Target, a cell wall hydrolase SleB domain-containing protein from Hyphomicrobiales: MESERARELNCLARGIYFEARGESIRGMLAVGRVILNRVKSKAYPETVCGVVYQNKEKHNRCQFSFACDGKPDTIKERAEWGAILMHAAWLLASDKEETSPRLVRFATHYHADYVSPHWSRVLVLAGRIGHHLFYYDPTA

Starting binder, a 91-residue minibinder: DDDDDDFIALGLAFARALERAKNEEVQEKLYKKLISFVRFRKRLRRVFDDDDDDDDDEKRRAFKRLRVEARRRRLEKLQRFIADVAAEEAR

Predicted starting complex, target first:
Amino acid sequence: MESERARELNCLARGIYFEARGESIRGMLAVGRVILNRVKSKAYPETVCGVVYQNKEKHNRCQFSFACDGKPDTIKERAEWGAILMHAAWLLASDKEETSPRLVRFATHYHADYVSPHWSRVLVLAGRIGHHLFYYDPTA
Amino acid sequence: DDDDDDFIALGLAFARALERAKNEEVQEKLYKKLISFVRFRKRLRRVFDDDDDDDDDEKRRAFKRLRVEARRRRLEKLQRFIADVAAEEAR
Repeated sequence: MESERARELNCLARGIYFEARGESIRGMLAVGRVILNRVKSKAYPETVCGVVYQNKEKHNRCQFSFACDGKPDTIKERAEWGAILMHAAWLLASDKEETSPRLVRFATHYHADYVSPHWSRVLVLAGRIGHHLFYYDPTA
Repeated sequence: DDDDDDFIALGLAFARALERAKNEEVQEKLYKKLISFVRFRKRLRRVFDDDDDDDDDEKRRAFKRLRVEARRRRLEKLQRFIADVAAEEAR
């Protein structure tokens, strides 16, 4: 029987690895916070694994290589994986201290700085970290 | 930076242990230890960010050696804990 907490940690780390590896530490923590904020939102699945692997609707969104490219989801960069696991643990650590950049505290959306999704015109821009622009929904 | 290398090595050790663990109680032990360590390191970094006096090079070098040795001992204890948990499950 697998621990739910260990499974959720692994899913969070995998989400960060495939979505934000190569970004700064702040960028990786920001993406991880978006994942966790989605878990708390009624618009998204209730678990980290559900949010990260919400790709059945995304089978036509092949911009994420681990979802669509026909290759195994192999974690090739073991050193970065080790660091990302620690960052995921950092985000899951429960204390009153900041565990992620404040500007993404309520963010549920982000996009690469070279795209312009339609929803970016109706959500509130929280700020940029690295190559990503982060947004929150003021009605949520 | 030596702290970054130790951080990566510890992350890899936890990653291997979590990947191999089949027992829910072992997985919970590893998870809780990892969380406790990252909370401890966050508090420790905050306390020791304020280095205020380096007029005495010999005192500064002595503090640095003590910090390096304490970090090494803590890393060894964590790696031993991970190994002990893995051996416990194998029995």

The binder lays two helices against the target. Helix 1 of the binder runs past target residues R78, A79, G82 and M86, with F7, I8 and L12 touching them and E19 forming a salt bridge to R78. Helix 2 covers more ground. Near its start, E24, Q27 and E28 meet the target's first residues, M1 to S3, and E28 also pairs with R5. Y31 sits on R5 and L9. Further along, L34, I35, F37 and V38 cover a greasy strip made by the target's M86, A89, W90 and A93, and at the far end K42 lies on W90 while R46 pairs with E97. Every structure and every binding result below comes from computation; nothing here was measured.

### E28Y with K42N

Does combining E28Y and K42N weaken the interaction between the binder and the target? Yes, the predicted interaction weakens by a large margin, and the parent sequence stays as it is. Both edits are on helix 2. In the parent, E28 hydrogen-bonds to the target's S3 and forms a salt bridge with R5, while K42 lies against W90. The model finds no reliable placement for the variant, so its new contacts can't be read. A likely factor is that tyrosine has no negative charge to offer R5, though the result belongs to the pair of edits.

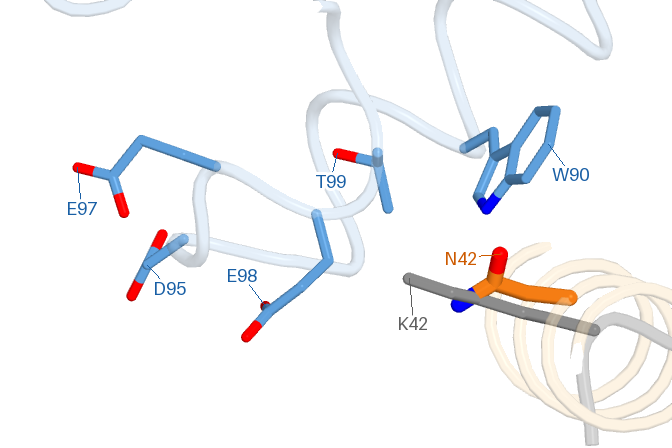
Close-up of K42N, with the old side chain in gray, the new one in orange and target residues, including W90, E97 and E98, in blue. In every panel, a dashed line is a polar contact in that particular model; only those that persist from model to model count as bonds in the text.

### E19V with Y31H

Does the binder bind the target better with E19V and Y31H? No, it is predicted to bind far worse, so neither edit is kept. E19, on helix 1, holds a salt bridge to the target's R78. Y31, on helix 2, rests on R5 and L9. Valine is uncharged and cannot pair with R78, and histidine is a smaller, more polar ring than tyrosine. Either loss could matter, but the variant has no dependable pose and the edits aren't separated.

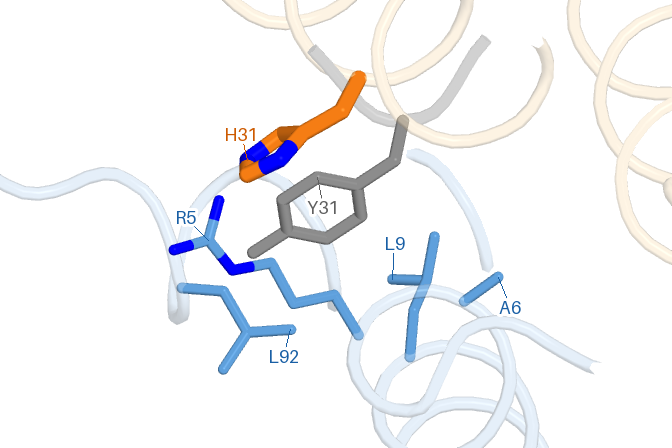
Y31H laid onto the earlier design's pose, with target residues R5, A6, L9 and L92.

### G11A with R39Q

Assess whether G11A and R39Q together damage binding to the target. They don't; predicted binding is about the same, and the parent sequence is retained. G11, on helix 1, sits close to the target's G82, L85 and M86 with little side chain to offer. A11 adds a methyl group that rests on L85 and M86. On helix 2, R39 packs against A93, whereas Q39 has no lasting contact. The binder also settles into a different pose, so a small gain offsetting a small loss is only a possible reading.

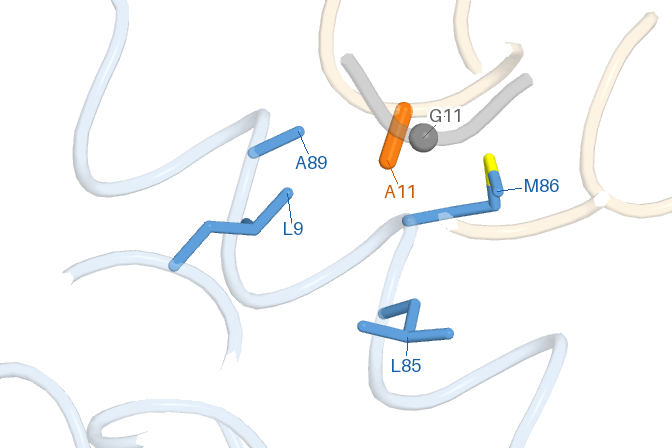
G11A, with the old binder laid onto the new pose, near target residues L9, L85, M86 and A89.

### I35F with R46H

Is the variant with I35F and R46H worse at binding than the parent sequence? Yes, it is predicted to be much worse, and both edits are dropped. I35 is on helix 2, packed on the target's A89 and A93. R46, near the end of the same helix, pairs with E97. Phenylalanine is bulkier than isoleucine and may not fit where I35 lies against two small alanines. Histidine is also a weaker partner for an acid than arginine. With no trustworthy pose, the blame can't be divided.

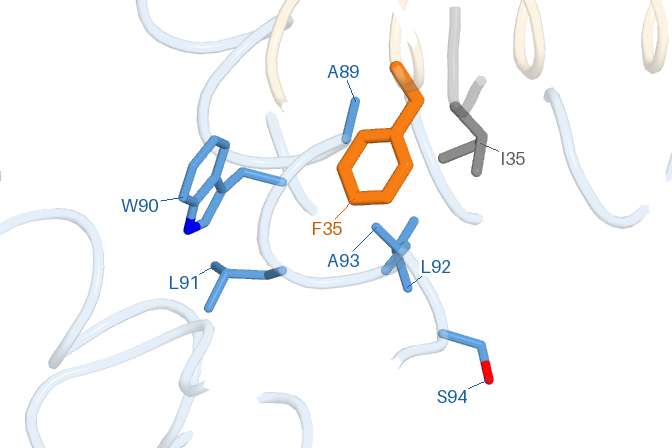
I35F laid onto the earlier design's pose, with target residues A89, W90 and A93 among those drawn.

### L10V with A15D

Hey, L10V plus A15D: good idea or bad idea for binding? Good idea: predicted affinity rises by a large margin, and both edits enter the parent sequence. Both are on helix 1. L10 only skims the target's M86, while V10 packs on it. A15 has little contact with R78, W81 and L85. D15 forms a salt bridge with R78, hydrogen-bonds to W81 and packs on W81 and L85.

E19 gives up its own salt bridge to R78, so the charge pairing moves rather than doubles. Elsewhere I8 reaches A83, F14 reaches L9 and L18 reaches A6. An acid beside R78 is a sensible match, but the two edits arrive together and share the credit.

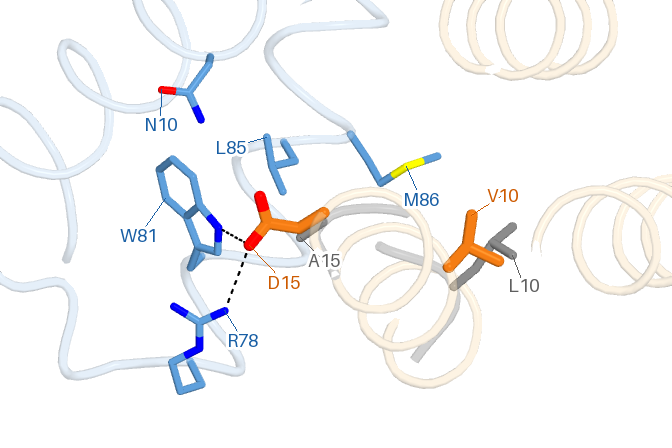
A15D and L10V, with target residues R78, W81, L85 and M86 among those drawn.

### I8T with K42Q

Does adding I8T and K42Q weaken the interaction between the binder and the target? No, the interaction is predicted to tighten, and both edits are carried forward. On helix 1, I8 packs on the target's A79 and A83; T8 keeps only A79. On helix 2, the parent's K42 now hydrogen-bonds to W90's backbone and to S94, and pairs with E98. Q42 keeps the W90 backbone bond and the packing on W90, but loses the other two partners. F7 gains contact with H87 and W90. The edited positions lose contacts overall, so the contacts don't fully explain the improvement.

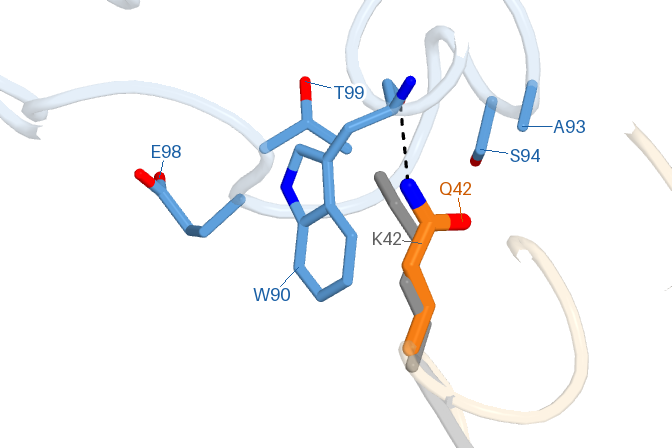
K42Q, with target residues W90, S94 and E98 among those drawn.

### F7W with D15A

Does the binder bind the target better with F7W and D15A? No, it is predicted to bind worse, and the parent sequence stands. On helix 1, F7 packs on the target's M86, H87 and W90; W7 keeps M86 and W90 but loses H87. D15A removes the salt bridge to R78 and the hydrogen bond to W81, leaving an alanine that makes only slight contact. F14 and L18 also lose their contacts with L9 and A6. The missing charge opposite R78 is a plausible cause, but F7W may contribute.

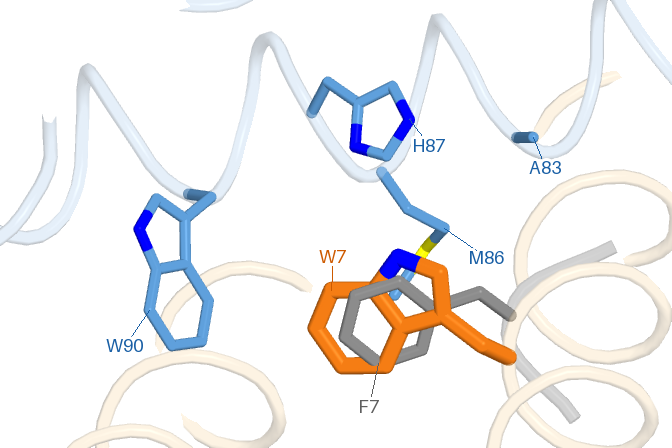
F7W, with target residues A83, M86, H87 and W90.

### E28N with L34Y

Assess whether E28N and L34Y damage binding to the target. They do; predicted binding suffers heavily, and neither edit is adopted. Both positions are on helix 2. E28 hydrogen-bonds to the target's S3 and pairs with R5, and L34 packs on M86 and A89. Asparagine is polar but neutral, so it can't replace the salt bridge. Tyrosine brings a larger, partly polar side chain to a greasy spot. The model gives no firm pose, and the variant can't say which change costs more.

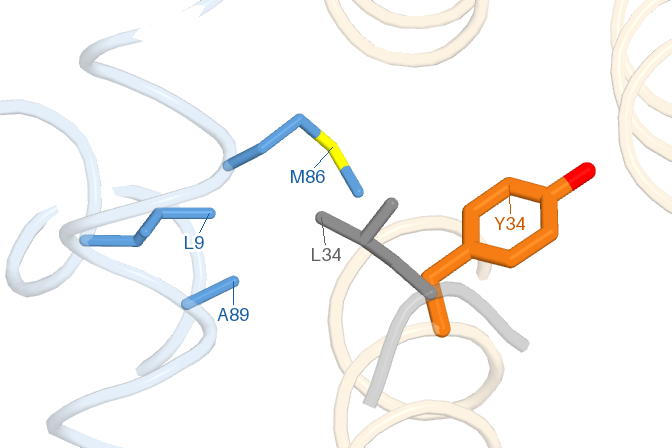
L34Y laid onto the earlier design's pose, with target residues L9, M86 and A89.

### G11Y with K32W

Is the variant with G11Y and K32W worse at binding than the parent sequence? Yes, much worse by prediction, so the parent is unchanged. G11 lies close to the target's G82, L85 and M86 on helix 1. K32, on helix 2, sits near R5, a like charge that should be mildly unfavorable. Removing that lysine might look helpful, yet the pair fails and no clear pose emerges. The likelier problem is size: tyrosine is far larger than glycine where the helix runs close to the target.

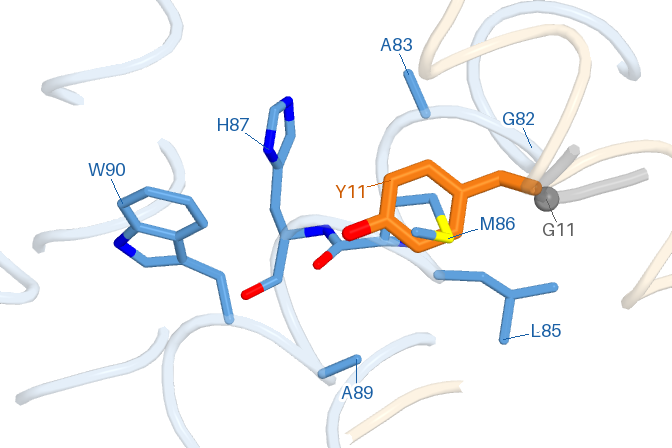
G11Y laid onto the earlier design's pose, with target residues G82, L85 and M86 among those drawn.

### E28I with V38F

Hey, E28I plus V38F: good idea or bad idea for binding? Bad idea; predicted binding drops sharply, and both edits are left out. Here the model does give a pose. On helix 2, I28 packs on the target's E2 and S3 but loses E28's hydrogen bond to S3 and salt bridge with R5. F38 gains M86 and keeps A89 and W90, but loses A93. F7 no longer touches H87 or W90, and L18 leaves A6. Greasy contact at position 28 apparently doesn't make up for the lost charge, though V38F may share the blame.

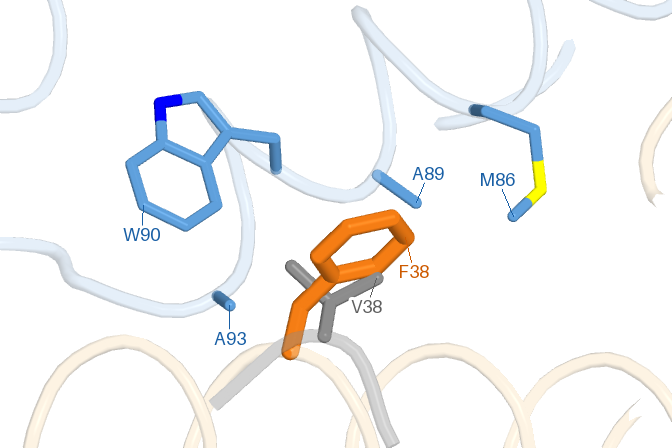
V38F, with target residues M86, A89, W90 and A93.

### E28V with Y31Q

Does the pairing of E28V and Y31Q weaken the interaction between the binder and the target? Yes, the predicted interaction weakens greatly, and the parent sequence remains. These helix 2 neighbors both meet the target's R5: E28 through a salt bridge, Y31 by packing on it and on L9. Valine offers no charge, and glutamine is polar where tyrosine presents a broad ring. Together the edits strip away much of what holds R5, a reasonable explanation given that the variant has no settled pose to inspect.

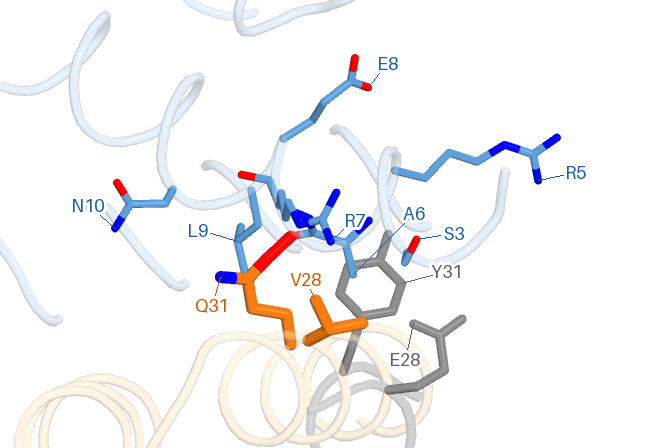
Y31Q and E28V, with target residues S3, R5, A6 and L9 among those drawn.

### G11D with L12Q

Does the binder bind the target better with G11D and L12Q? No, far worse by prediction, and neither edit is kept. On helix 1, G11 sits beside the target's G82, L85 and M86, while L12 packs on R78 and G82. The edits put a charge next to greasy L85 and M86 and replace an oily side chain with a polar one. That mismatch probably hurts, but the pose is too uncertain to show how, or which edit dominates.

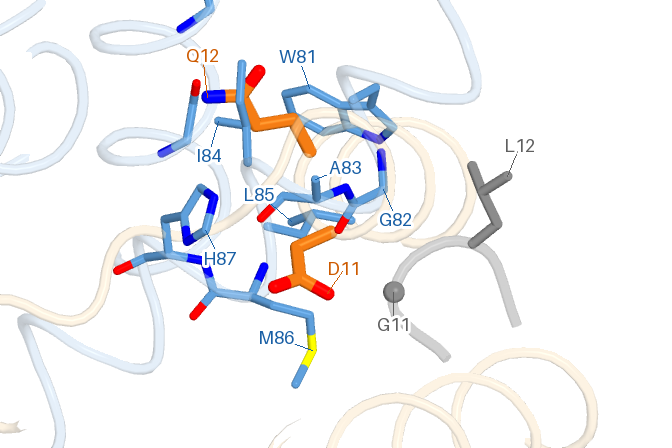
G11D and L12Q laid onto the earlier design's pose, with target residues G82, L85 and M86 among those drawn.

### R41A with Q42T

Assess whether R41A and Q42T damage binding to the target. They do; binding is predicted to be worse, and the parent sequence holds. On helix 2, R41 only grazes the target's W90, and A41 has no steady contact at all. Q42 hydrogen-bonds to W90's backbone and packs on its ring; T42 keeps a hydrogen bond to W90 but not the packing. F7 also loses H87 and W90, and V38 loses A93. Threonine's shorter side chain may cover W90 less well, although R41A is changed alongside it.

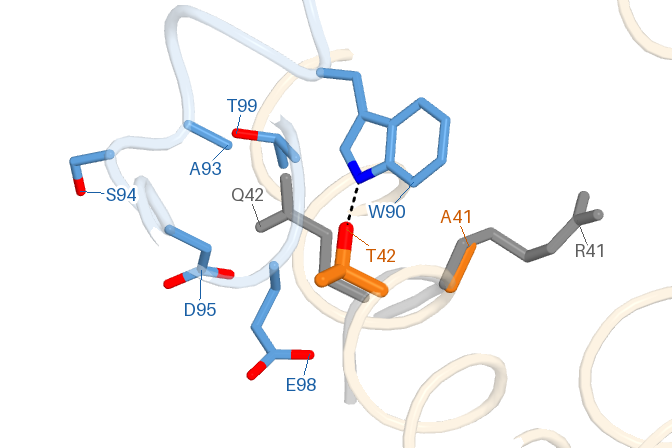
Q42T and R41A, with target residues W90, A93 and S94 among those drawn.

### Y31M with L34I

Is the variant with Y31M and L34I worse at binding than the parent sequence? No, the two are predicted to be comparable, and the parent is kept. On helix 2, M31 still packs on the target's R5 and L9 and adds A6. I34 keeps M86 but loses A89. Around them, F14 gains L85 and Q42 gains T99, while F7 loses W90, L18 loses A6 and I35 loses A89. Both replacements are greasy, which fits the steady result.

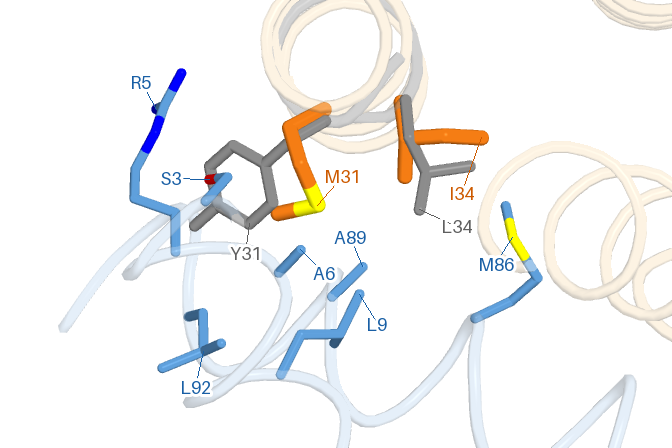
Y31M and L34I, with target residues R5, A6, L9, M86 and A89 among those drawn.

### T8I with R41Q

Hey, T8I plus R41Q: good idea or bad idea for binding? Neither, really. Predicted binding holds steady, and the parent sequence is not replaced. T8I restores the starting residue on helix 1, and I8 packs on the target's A83 as well as A79. On helix 2, Q41 packs on W90, which R41 only grazes. Against that, F7 loses W90. The gains and the loss may roughly cancel.

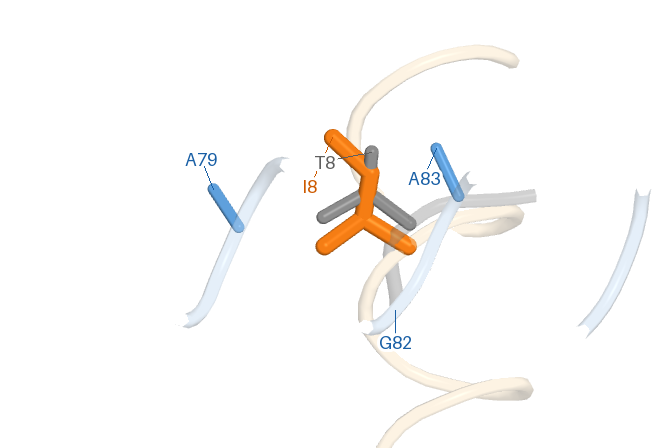
T8I, with target residues A79, G82 and A83.

### F7R with Q42E

Does introducing F7R and Q42E weaken the interaction between the binder and the target? Yes, the predicted interaction weakens by a large margin, and the parent sequence is unchanged. On helix 1, R7 still touches the target's M86 and H87 but loses W90. On helix 2, E42 packs on W90 without Q42's hydrogen bond to its backbone. V38 and R45 also lose contacts, with A93 and W90. A charged side chain is a poor substitute for an aromatic ring on this greasy patch, though Q42E could also contribute.

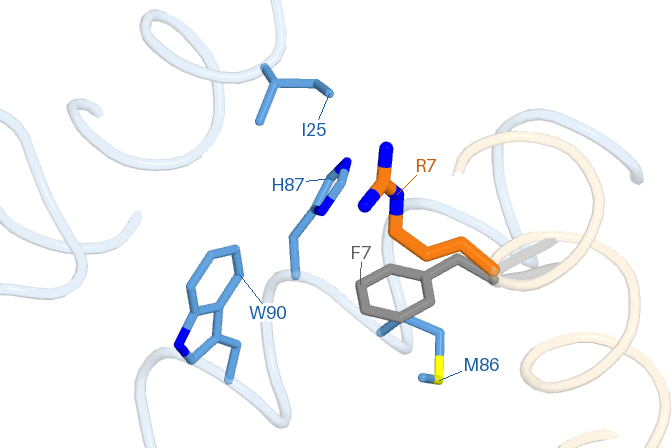
F7R, with target residues I25, M86, H87 and W90.

### What this target wants

The best design carries L10V, A15D, I8T and K42Q, and is predicted to bind far better than the start.

Final design: DDDDDDFTAVGLAFDRALERAKNEEVQEKLYKKLISFVRFRQRLRRVFDDDDDDDDDEKRRAFKRLRVEARRRRLEKLQRFIADVAAEEAR

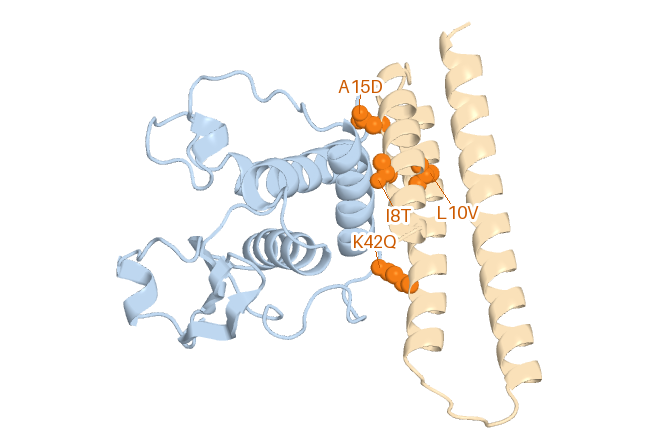
The whole final complex, with the target in pale blue, the binder in pale orange and the side chains that differ from the start as orange spheres.

The predictions favor a greasy ridge along helix 2 set against the target's M86, A89, W90 and A93. Leucine or isoleucine seems to serve at position 34, and isoleucine at 35 and valine at 38 are best left alone. Larger rings at these three positions appear only in failing variants, each alongside another edit. On helix 1, phenylalanine at position 7 suits M86, H87 and W90; tryptophan and arginine there both come with losses.

Charge matters where the target offers arginine. Glutamate at position 28 faces R5 and S3, and all four replacements tried, polar or greasy, accompany large predicted losses. Aspartate at position 15 faces R78 and belongs to the most helpful pair of edits. At position 31, beside R5 and L9, tyrosine or methionine is tolerated, while histidine and glutamine fare badly in company.

Where helix 1 runs close to G82, L85 and M86, position 11 should stay small: alanine passes, but tyrosine and aspartate come with heavy losses. At position 42, glutamine, which both packs on W90 and bonds to its backbone, looks better than threonine or glutamate. Position 8 accepts threonine or isoleucine.

Since every variant changes two residues, these are leanings rather than proofs, and testing the edits singly would sharpen them.